A tyrosine on a β-strand marked one end of the binding site, offering a partner both an aromatic ring to lie against and a backbone to hydrogen-bond with. It belonged to the target, NADH-quinone oxidoreductase subunit NuoE from Sulfobacillus.

Target sequence: MKPEWKEWAQEAKAEFPKANSALLPLLHRIQRSEGWLSPETLSDVAELLELSPQYVQSVASFYSLYFKQPVGKKVIHVCVGLSCMLAGSDELMHRLEHKLNISQGQTTPDGEYTLLEAECLAACDLAPVAQVNLRYKGRVLPENADQLLNEEVSK

Starting design, a 76-residue minibinder: GIEVLFARARRYERRVEELIRQHGGSDELRRRLRRLERELQSIEESADEESEDEVAEKIMDLMLRLMAMIEYIKNQ

All structures and outcomes here were predicted by computation rather than measured, and real binding may differ.

In the starting design, the binder's N-terminus and first helix gathered around that tyrosine, Tyr136. Its third helix made the remaining contacts, running from target Arg135 past His28 to Phe16 and Lys18.

## Mutant 1: R8E

Binder Arg8, on the first helix, lay against target Leu121 and Tyr136 and hydrogen-bonded to the tyrosine. The R8E mutant underperformed the starting design in predicted binding. It could not be placed on the target with confidence, so one can only infer that the interface, as it then stood, depended on the arginine's contacts or charge.

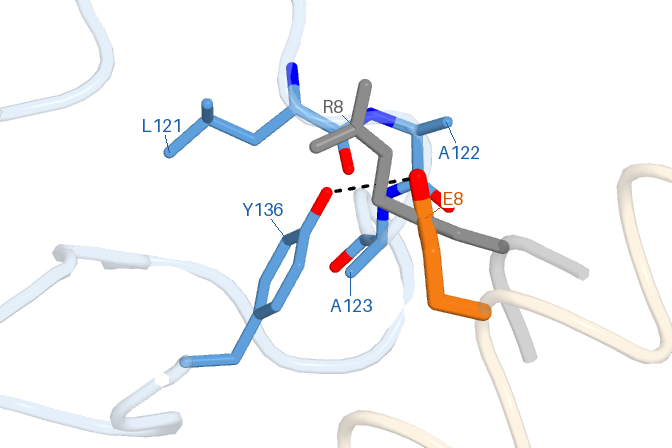
R8E, with the old side chain in gray, the new one in orange, and target Leu121, Ala122, Ala123 and Tyr136 in blue. Dashes in these pictures mark polar contacts in a single prediction; the text follows the consensus of the predictions, so the two can differ.

## Mutant 2: A68V

Binder Ala68, on the third helix, rested against target Phe16 and Ser21. When introduced into this binder, A68V impaired predicted binding. No reliable complex emerged, perhaps because valine's two extra methyl groups needed more room than this spot allowed.

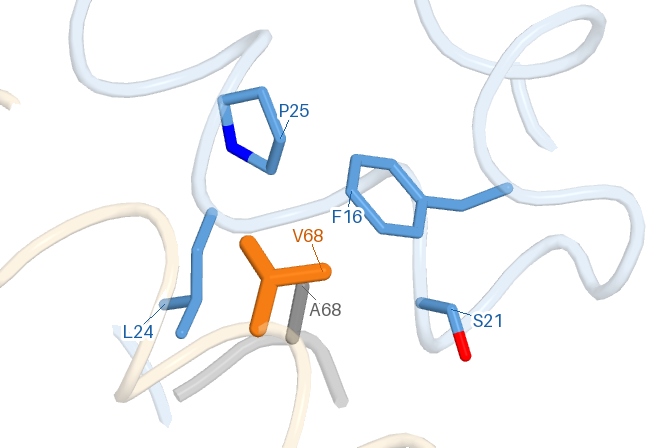
A68V beside target Phe16, Ser21, Leu24 and Pro25.

## Mutant 3: Q76E

Gln76, the binder's C-terminal residue, only grazed target Lys18. Predicted binding under Q76E was essentially preserved. The glutamate also just grazed the lysine, forming no salt bridge, while binder Met60 lost its contact with target His28. A chain end may be too mobile to profit from a nearby opposite charge. The replacement was not kept.

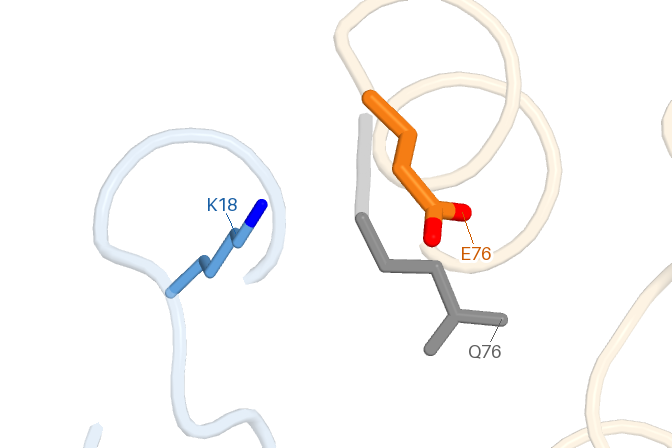
Q76E with target Lys18.

## Mutant 4: E71V

Binder Glu71, late in the third helix, made glancing contact with target Asn20, Tyr55 and Tyr63. The E71V mutant's modelled binding roughly paralleled that of the starting design. Valine settled against target Asn20 and Ser21. Elsewhere, gains included a salt bridge from binder Glu52 to target Arg135, but binder Arg11 left target Ala122. These shifts may have offset one another, and the starting design remained the best so far.

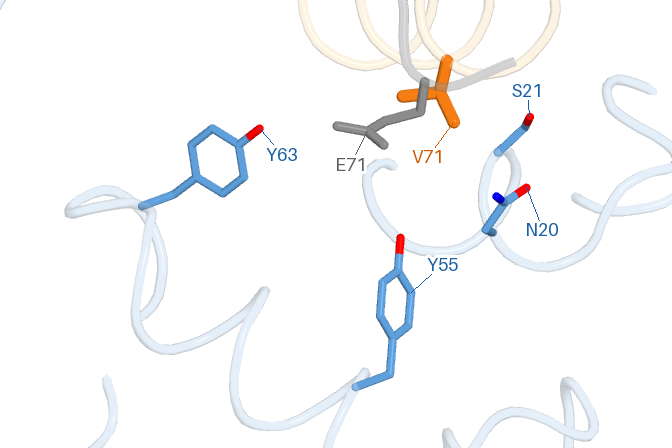
E71V among target Asn20, Ser21, Tyr55 and Tyr63.

## Mutant 5: E57K

Binder Glu57, on the third helix, formed a salt bridge with target Arg32 and leaned on target Leu134. Introducing E57K was predicted to impair binding. The binder's position became uncertain, plausibly because lysine turned an attraction to the target's arginine into a repulsion.

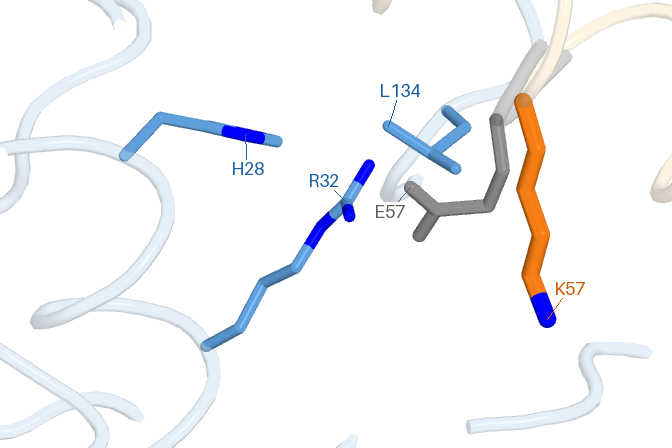
E57K near target His28, Arg32 and Leu134.

## Mutant 6: D53N/E71R/Y72R

Binder Asp53 formed a salt bridge with target Arg135 and hydrogen bonds with target Ser154. Farther along the helix, Glu71 skimmed target Asn20, Tyr55 and Tyr63, and Tyr72 lay against target Lys18. Computed binding under D53N/E71R/Y72R was impaired, and no dependable arrangement was found. Removing an acid near one basic target residue and adding arginines near another could both have hurt, but the effects could not be separated.

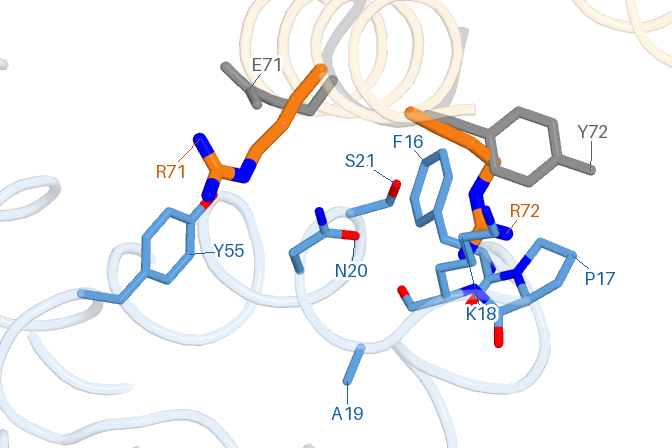
E71R and Y72R, with the mutant overlaid on the earlier design's pose, near target Phe16, Lys18, Asn20, Ser21 and Tyr55.

## Mutant 7: L64V

Binder Leu64, midway along the third helix, touched target His28 and Leu65. The L64V mutant far outperformed the starting design in predicted binding and became the best design so far.

Valine nestled against target Leu24, Pro25 and His28. Its neighbours gained contacts too: binder Met67 reached target Leu65, Ala68 made a backbone hydrogen bond to target Ser21, and Glu71 met target Leu24. Valine is hydrophobic like leucine but shorter, which probably let this stretch of helix sit more snugly. Trimming a side chain can enlarge an interface.

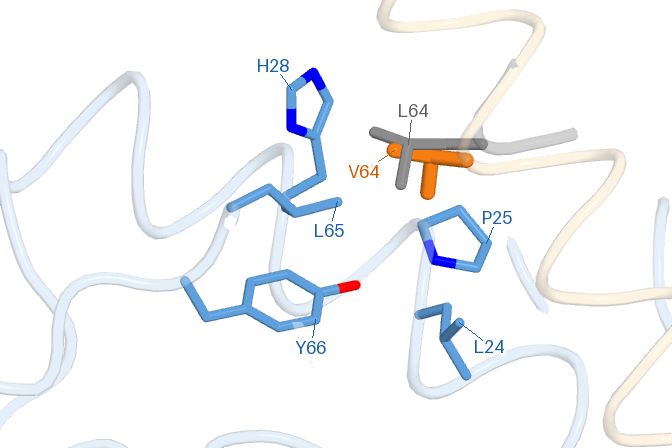
L64V among target Leu24, Pro25, His28, Leu65 and Tyr66.

## Mutant 8: L5A/R8E/D61E

In the design carrying L64V, binder Leu5 and Arg8 both lay against target Tyr136, and the arginine also hydrogen-bonded to it and touched target Ala122. Binder Asp61, on the third helix, only brushed target His28. Together, L5A/R8E/D61E improved predicted binding, and all three were carried forward.

Ala5 and Glu8 still touched the tyrosine, though the hydrogen bond was gone. Glu61, one methylene longer than aspartate, reached a salt bridge with target Arg32, and binder Glu57 gained a hydrogen bond to target His28. R8E had hurt on its own, so either its companions outweighed its cost or the Val64 background tolerated it. No single replacement could be credited.

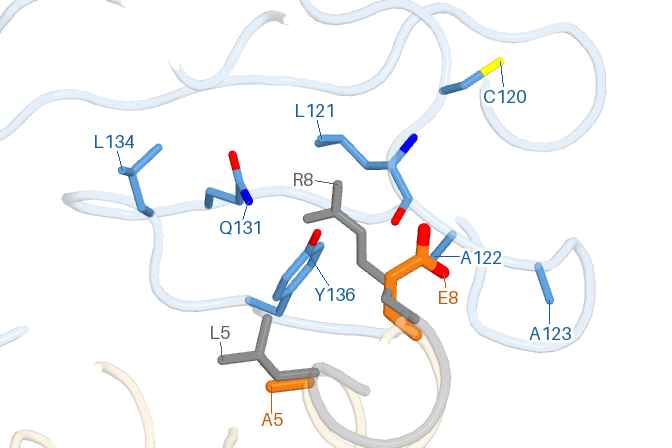
R8E and L5A with target Leu121, Ala122, Gln131, Leu134 and Tyr136.

## Mutant 9: E71V

Binder Glu71 now rested on target Leu24 and hydrogen-bonded to target Tyr55 and Tyr63. Modelled binding under E71V was improved, and the replacement was kept. Valine gave up the hydrogen bonds but contacted target Asn20 and Leu24, while binder Val64 added target Leu65.

The same replacement had made little difference in the starting design, where valine did not rest on Leu24. The intervening changes may have brought position 71 against that leucine, where a nonpolar group avoids the cost of stripping water from a charge.

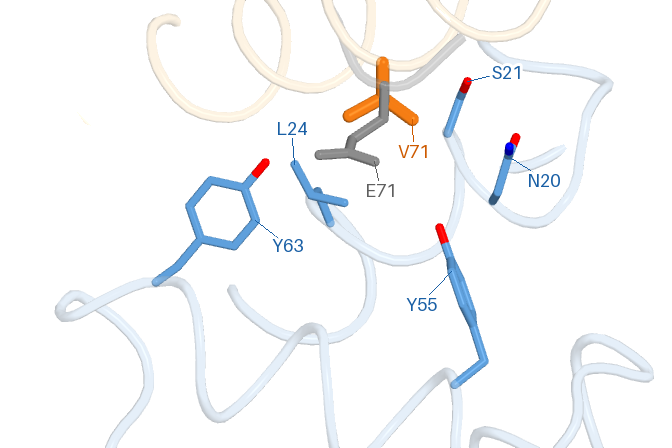
E71V with target Asn20, Ser21, Leu24, Tyr55 and Tyr63.

## Mutant 10: A68G

Binder Ala68 still sat against target Phe16 and Ser21. The A68G mutant's predicted binding fell far below that of the best design so far. Glycine kept only faint contact there, and binder Met60 and Val64 lost target Leu134 and Leu65, respectively. Removing the methyl group probably left a gap, and glycine's flexibility may also have loosened the helix.

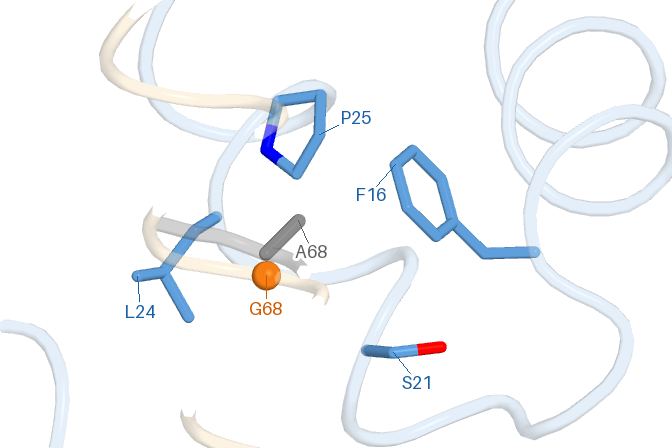
A68G beside target Phe16, Ser21, Leu24 and Pro25.

## Mutant 11: R65W

Binder Arg65, on the third helix, lay along target Glu15 and Phe16 and formed a salt bridge with the glutamate. When introduced, R65W greatly impaired computed binding. Tryptophan touched both residues plus target Ala12 and Pro25, but binder Ala68 slipped off target Ser21. The binder's own Arg32, on the second helix, took over the pairing with Glu15. Apparently neither this nor the broader contact made up for a bulky ring in place of a flexible, charged chain.

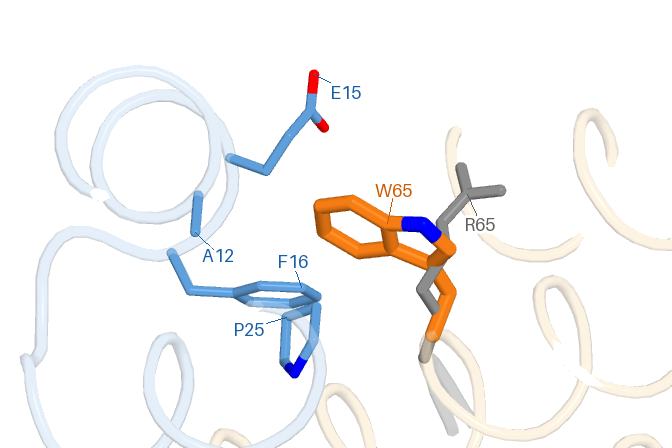
R65W with target Ala12, Glu15, Phe16 and Pro25.

## Mutant 12: A5I

Binder Ala5 was by now only marginally in contact with target Tyr136. Predicted binding under A5I was impaired. Isoleucine did rest against the tyrosine, and no contacts were lost elsewhere, so the contacts did not explain the result.

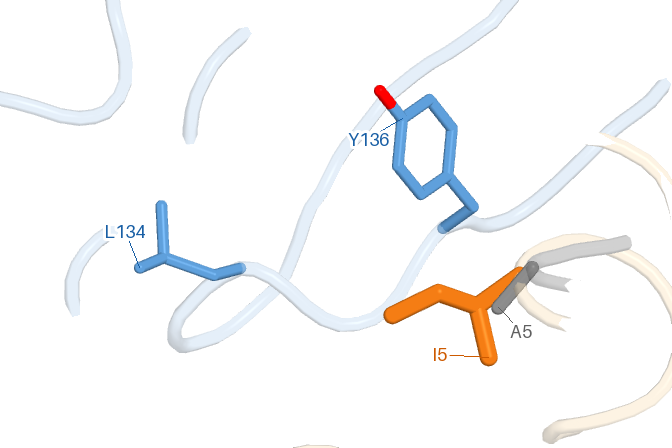
A5I near target Leu134 and Tyr136.

## Mutant 13: A68L

This replacement exchanged the methyl group of binder Ala68, against target Phe16 and Ser21, for leucine's side chain. The A68L mutant was predicted to underperform the best design so far by a wide margin, and it had no trustworthy placement on the target. With glycine, valine and leucine all faring worse, the site seemed to have room for a methyl group and little more.

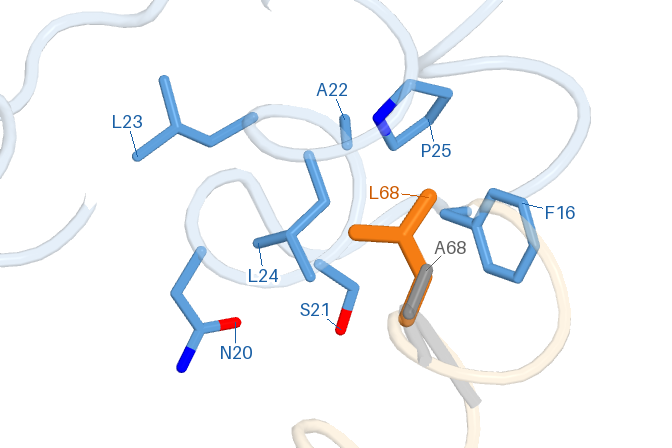
A68L, with the mutant overlaid on the earlier design's pose, among target Phe16, Asn20, Ser21, Leu24 and Pro25.

## Mutant 14: R65F

Binder Arg65 offered a charge to target Glu15 and a contact surface to target Phe16. Introducing R65F impaired modelled binding. Phenylalanine touched both and added target Pro25, but could form no salt bridge. As with tryptophan, the missing charge was a likely cause, although the smaller ring may have been easier to accommodate.

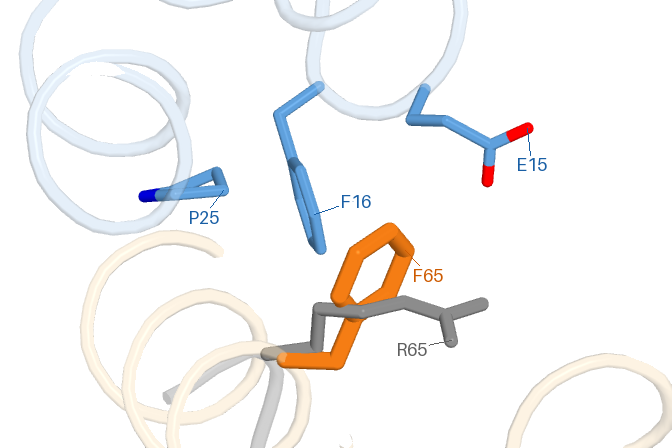
R65F with target Glu15, Phe16 and Pro25.

## Mutant 15: R32Q/R65V/N75S

Binder Arg32 lightly brushed target Glu15, Phe16 and Pro17, binder Arg65 held its salt bridge, and binder Asn75 just reached target Lys18 and Asn20. Expected binding under R32Q/R65V/N75S was severely impaired. Gln32 met target Phe16, Val65 met target Phe16 and Pro25, and Ser75 found no consistent partner. Loss of the salt bridge fitted the other results at position 65, though the accompanying replacements may have contributed.

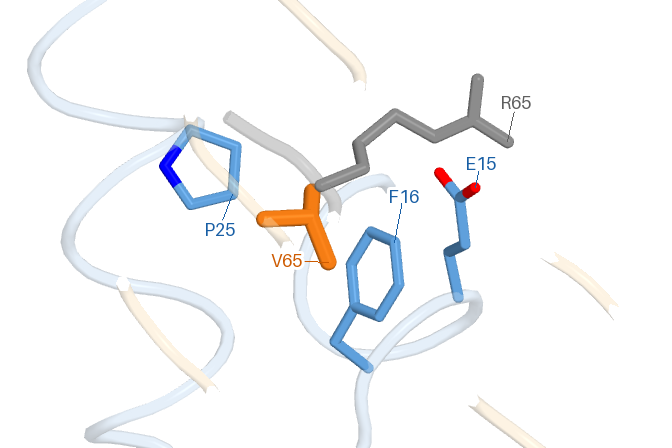
R65V beside target Glu15, Phe16 and Pro25.

## Mutant 16: D53L/E57D/V64F

Binder Asp53 paired with target Arg135 and Ser154, Glu57 with target Arg32 and His28, and Val64 sat among target Leu24, Pro25, His28 and Leu65. The D53L/E57D/V64F mutant's predicted binding fell far short of the best design so far, and the complex could not be modelled with confidence. Removing one charge, shortening another's reach and putting a ring where valine had fitted were each plausible causes.

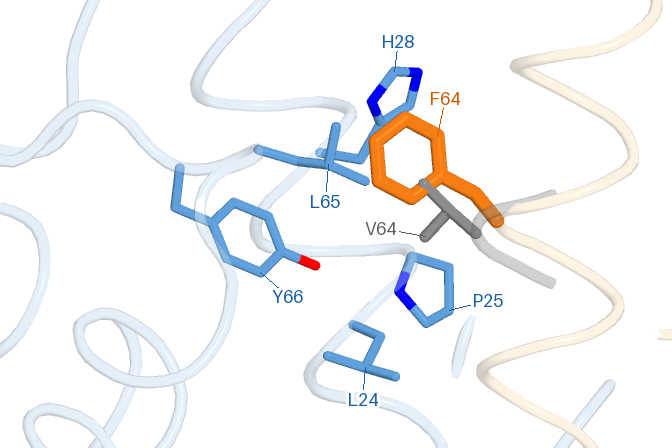
V64F among target Leu24, Pro25, His28, Leu65 and Tyr66.

## Mutant 17: R11F/E61Y/V64I

Binder Arg11, on the first helix, grazed target Cys120 and Ala123. Binder Glu61 by now only brushed target His28, while Val64 touched target Leu24, Pro25, His28 and Leu65. Introduced together, R11F/E61Y/V64I impaired predicted binding. Phe11 rested on target Leu121, Tyr61 made only slight contacts, and Ile64 kept all of valine's partners. Isoleucine's extra bulk may have mattered, but the contacts gave no clear explanation.

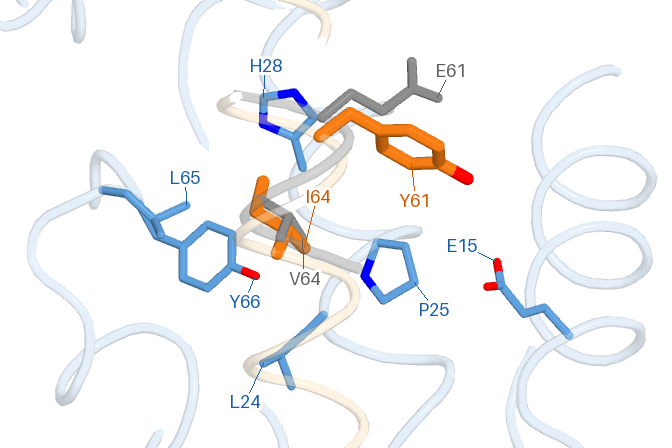
V64I and E61Y with target Glu15, Leu24, Pro25, His28 and Leu65.

## The final design and what the target wants

The best design overall was mutant 9, which carried L5A/R8E/D61E/L64V/E71V. Its predicted binding was far better than the starting design's, and its interface was modelled with confidence.

Final sequence: GIEVAFAEARRYERRVEELIRQHGGSDELRRRLRRLERELQSIEESADEESEDEVAEKIMELMVRLMAMIVYIKNQ

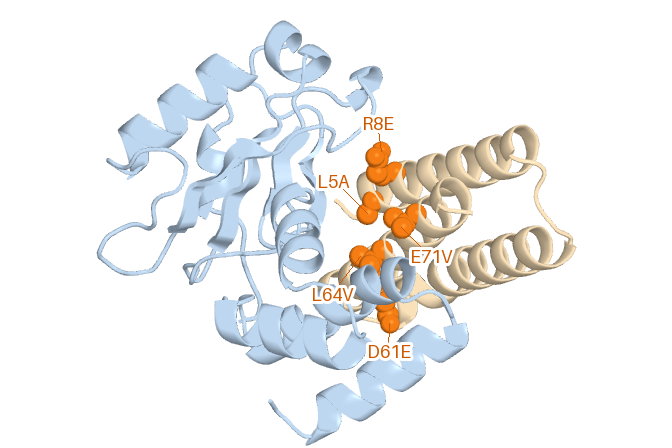
The whole final complex, with the target in pale blue, the binder in pale orange and the side chains that differ from the start as orange spheres.

The predictions favored compact nonpolar side chains along the binder's third helix: valine at 64 against target Leu24, Pro25, His28 and Leu65, alanine at 68 against target Phe16 and Ser21, and, once the earlier replacements were present, valine at 71 against target Asn20 and Leu24.

They also favored keeping complementary charges, with binder Arg65 facing target Glu15 and binder Glu57 facing target Arg32. Binder Asp53 paired similarly with target Arg135, though it was never replaced alone. Target Tyr136 was held by the backbone of binder Gly1 and by Val4, Glu8 and Met63, with glutamate at 8 accepted only in combination.

The changes to avoid, according to the predictions, were enlarging or shrinking binder Ala68, reversing the charge at 57, trading Arg65 for a hydrophobic residue, putting isoleucine at 5 and, probably, anything larger than valine at 64.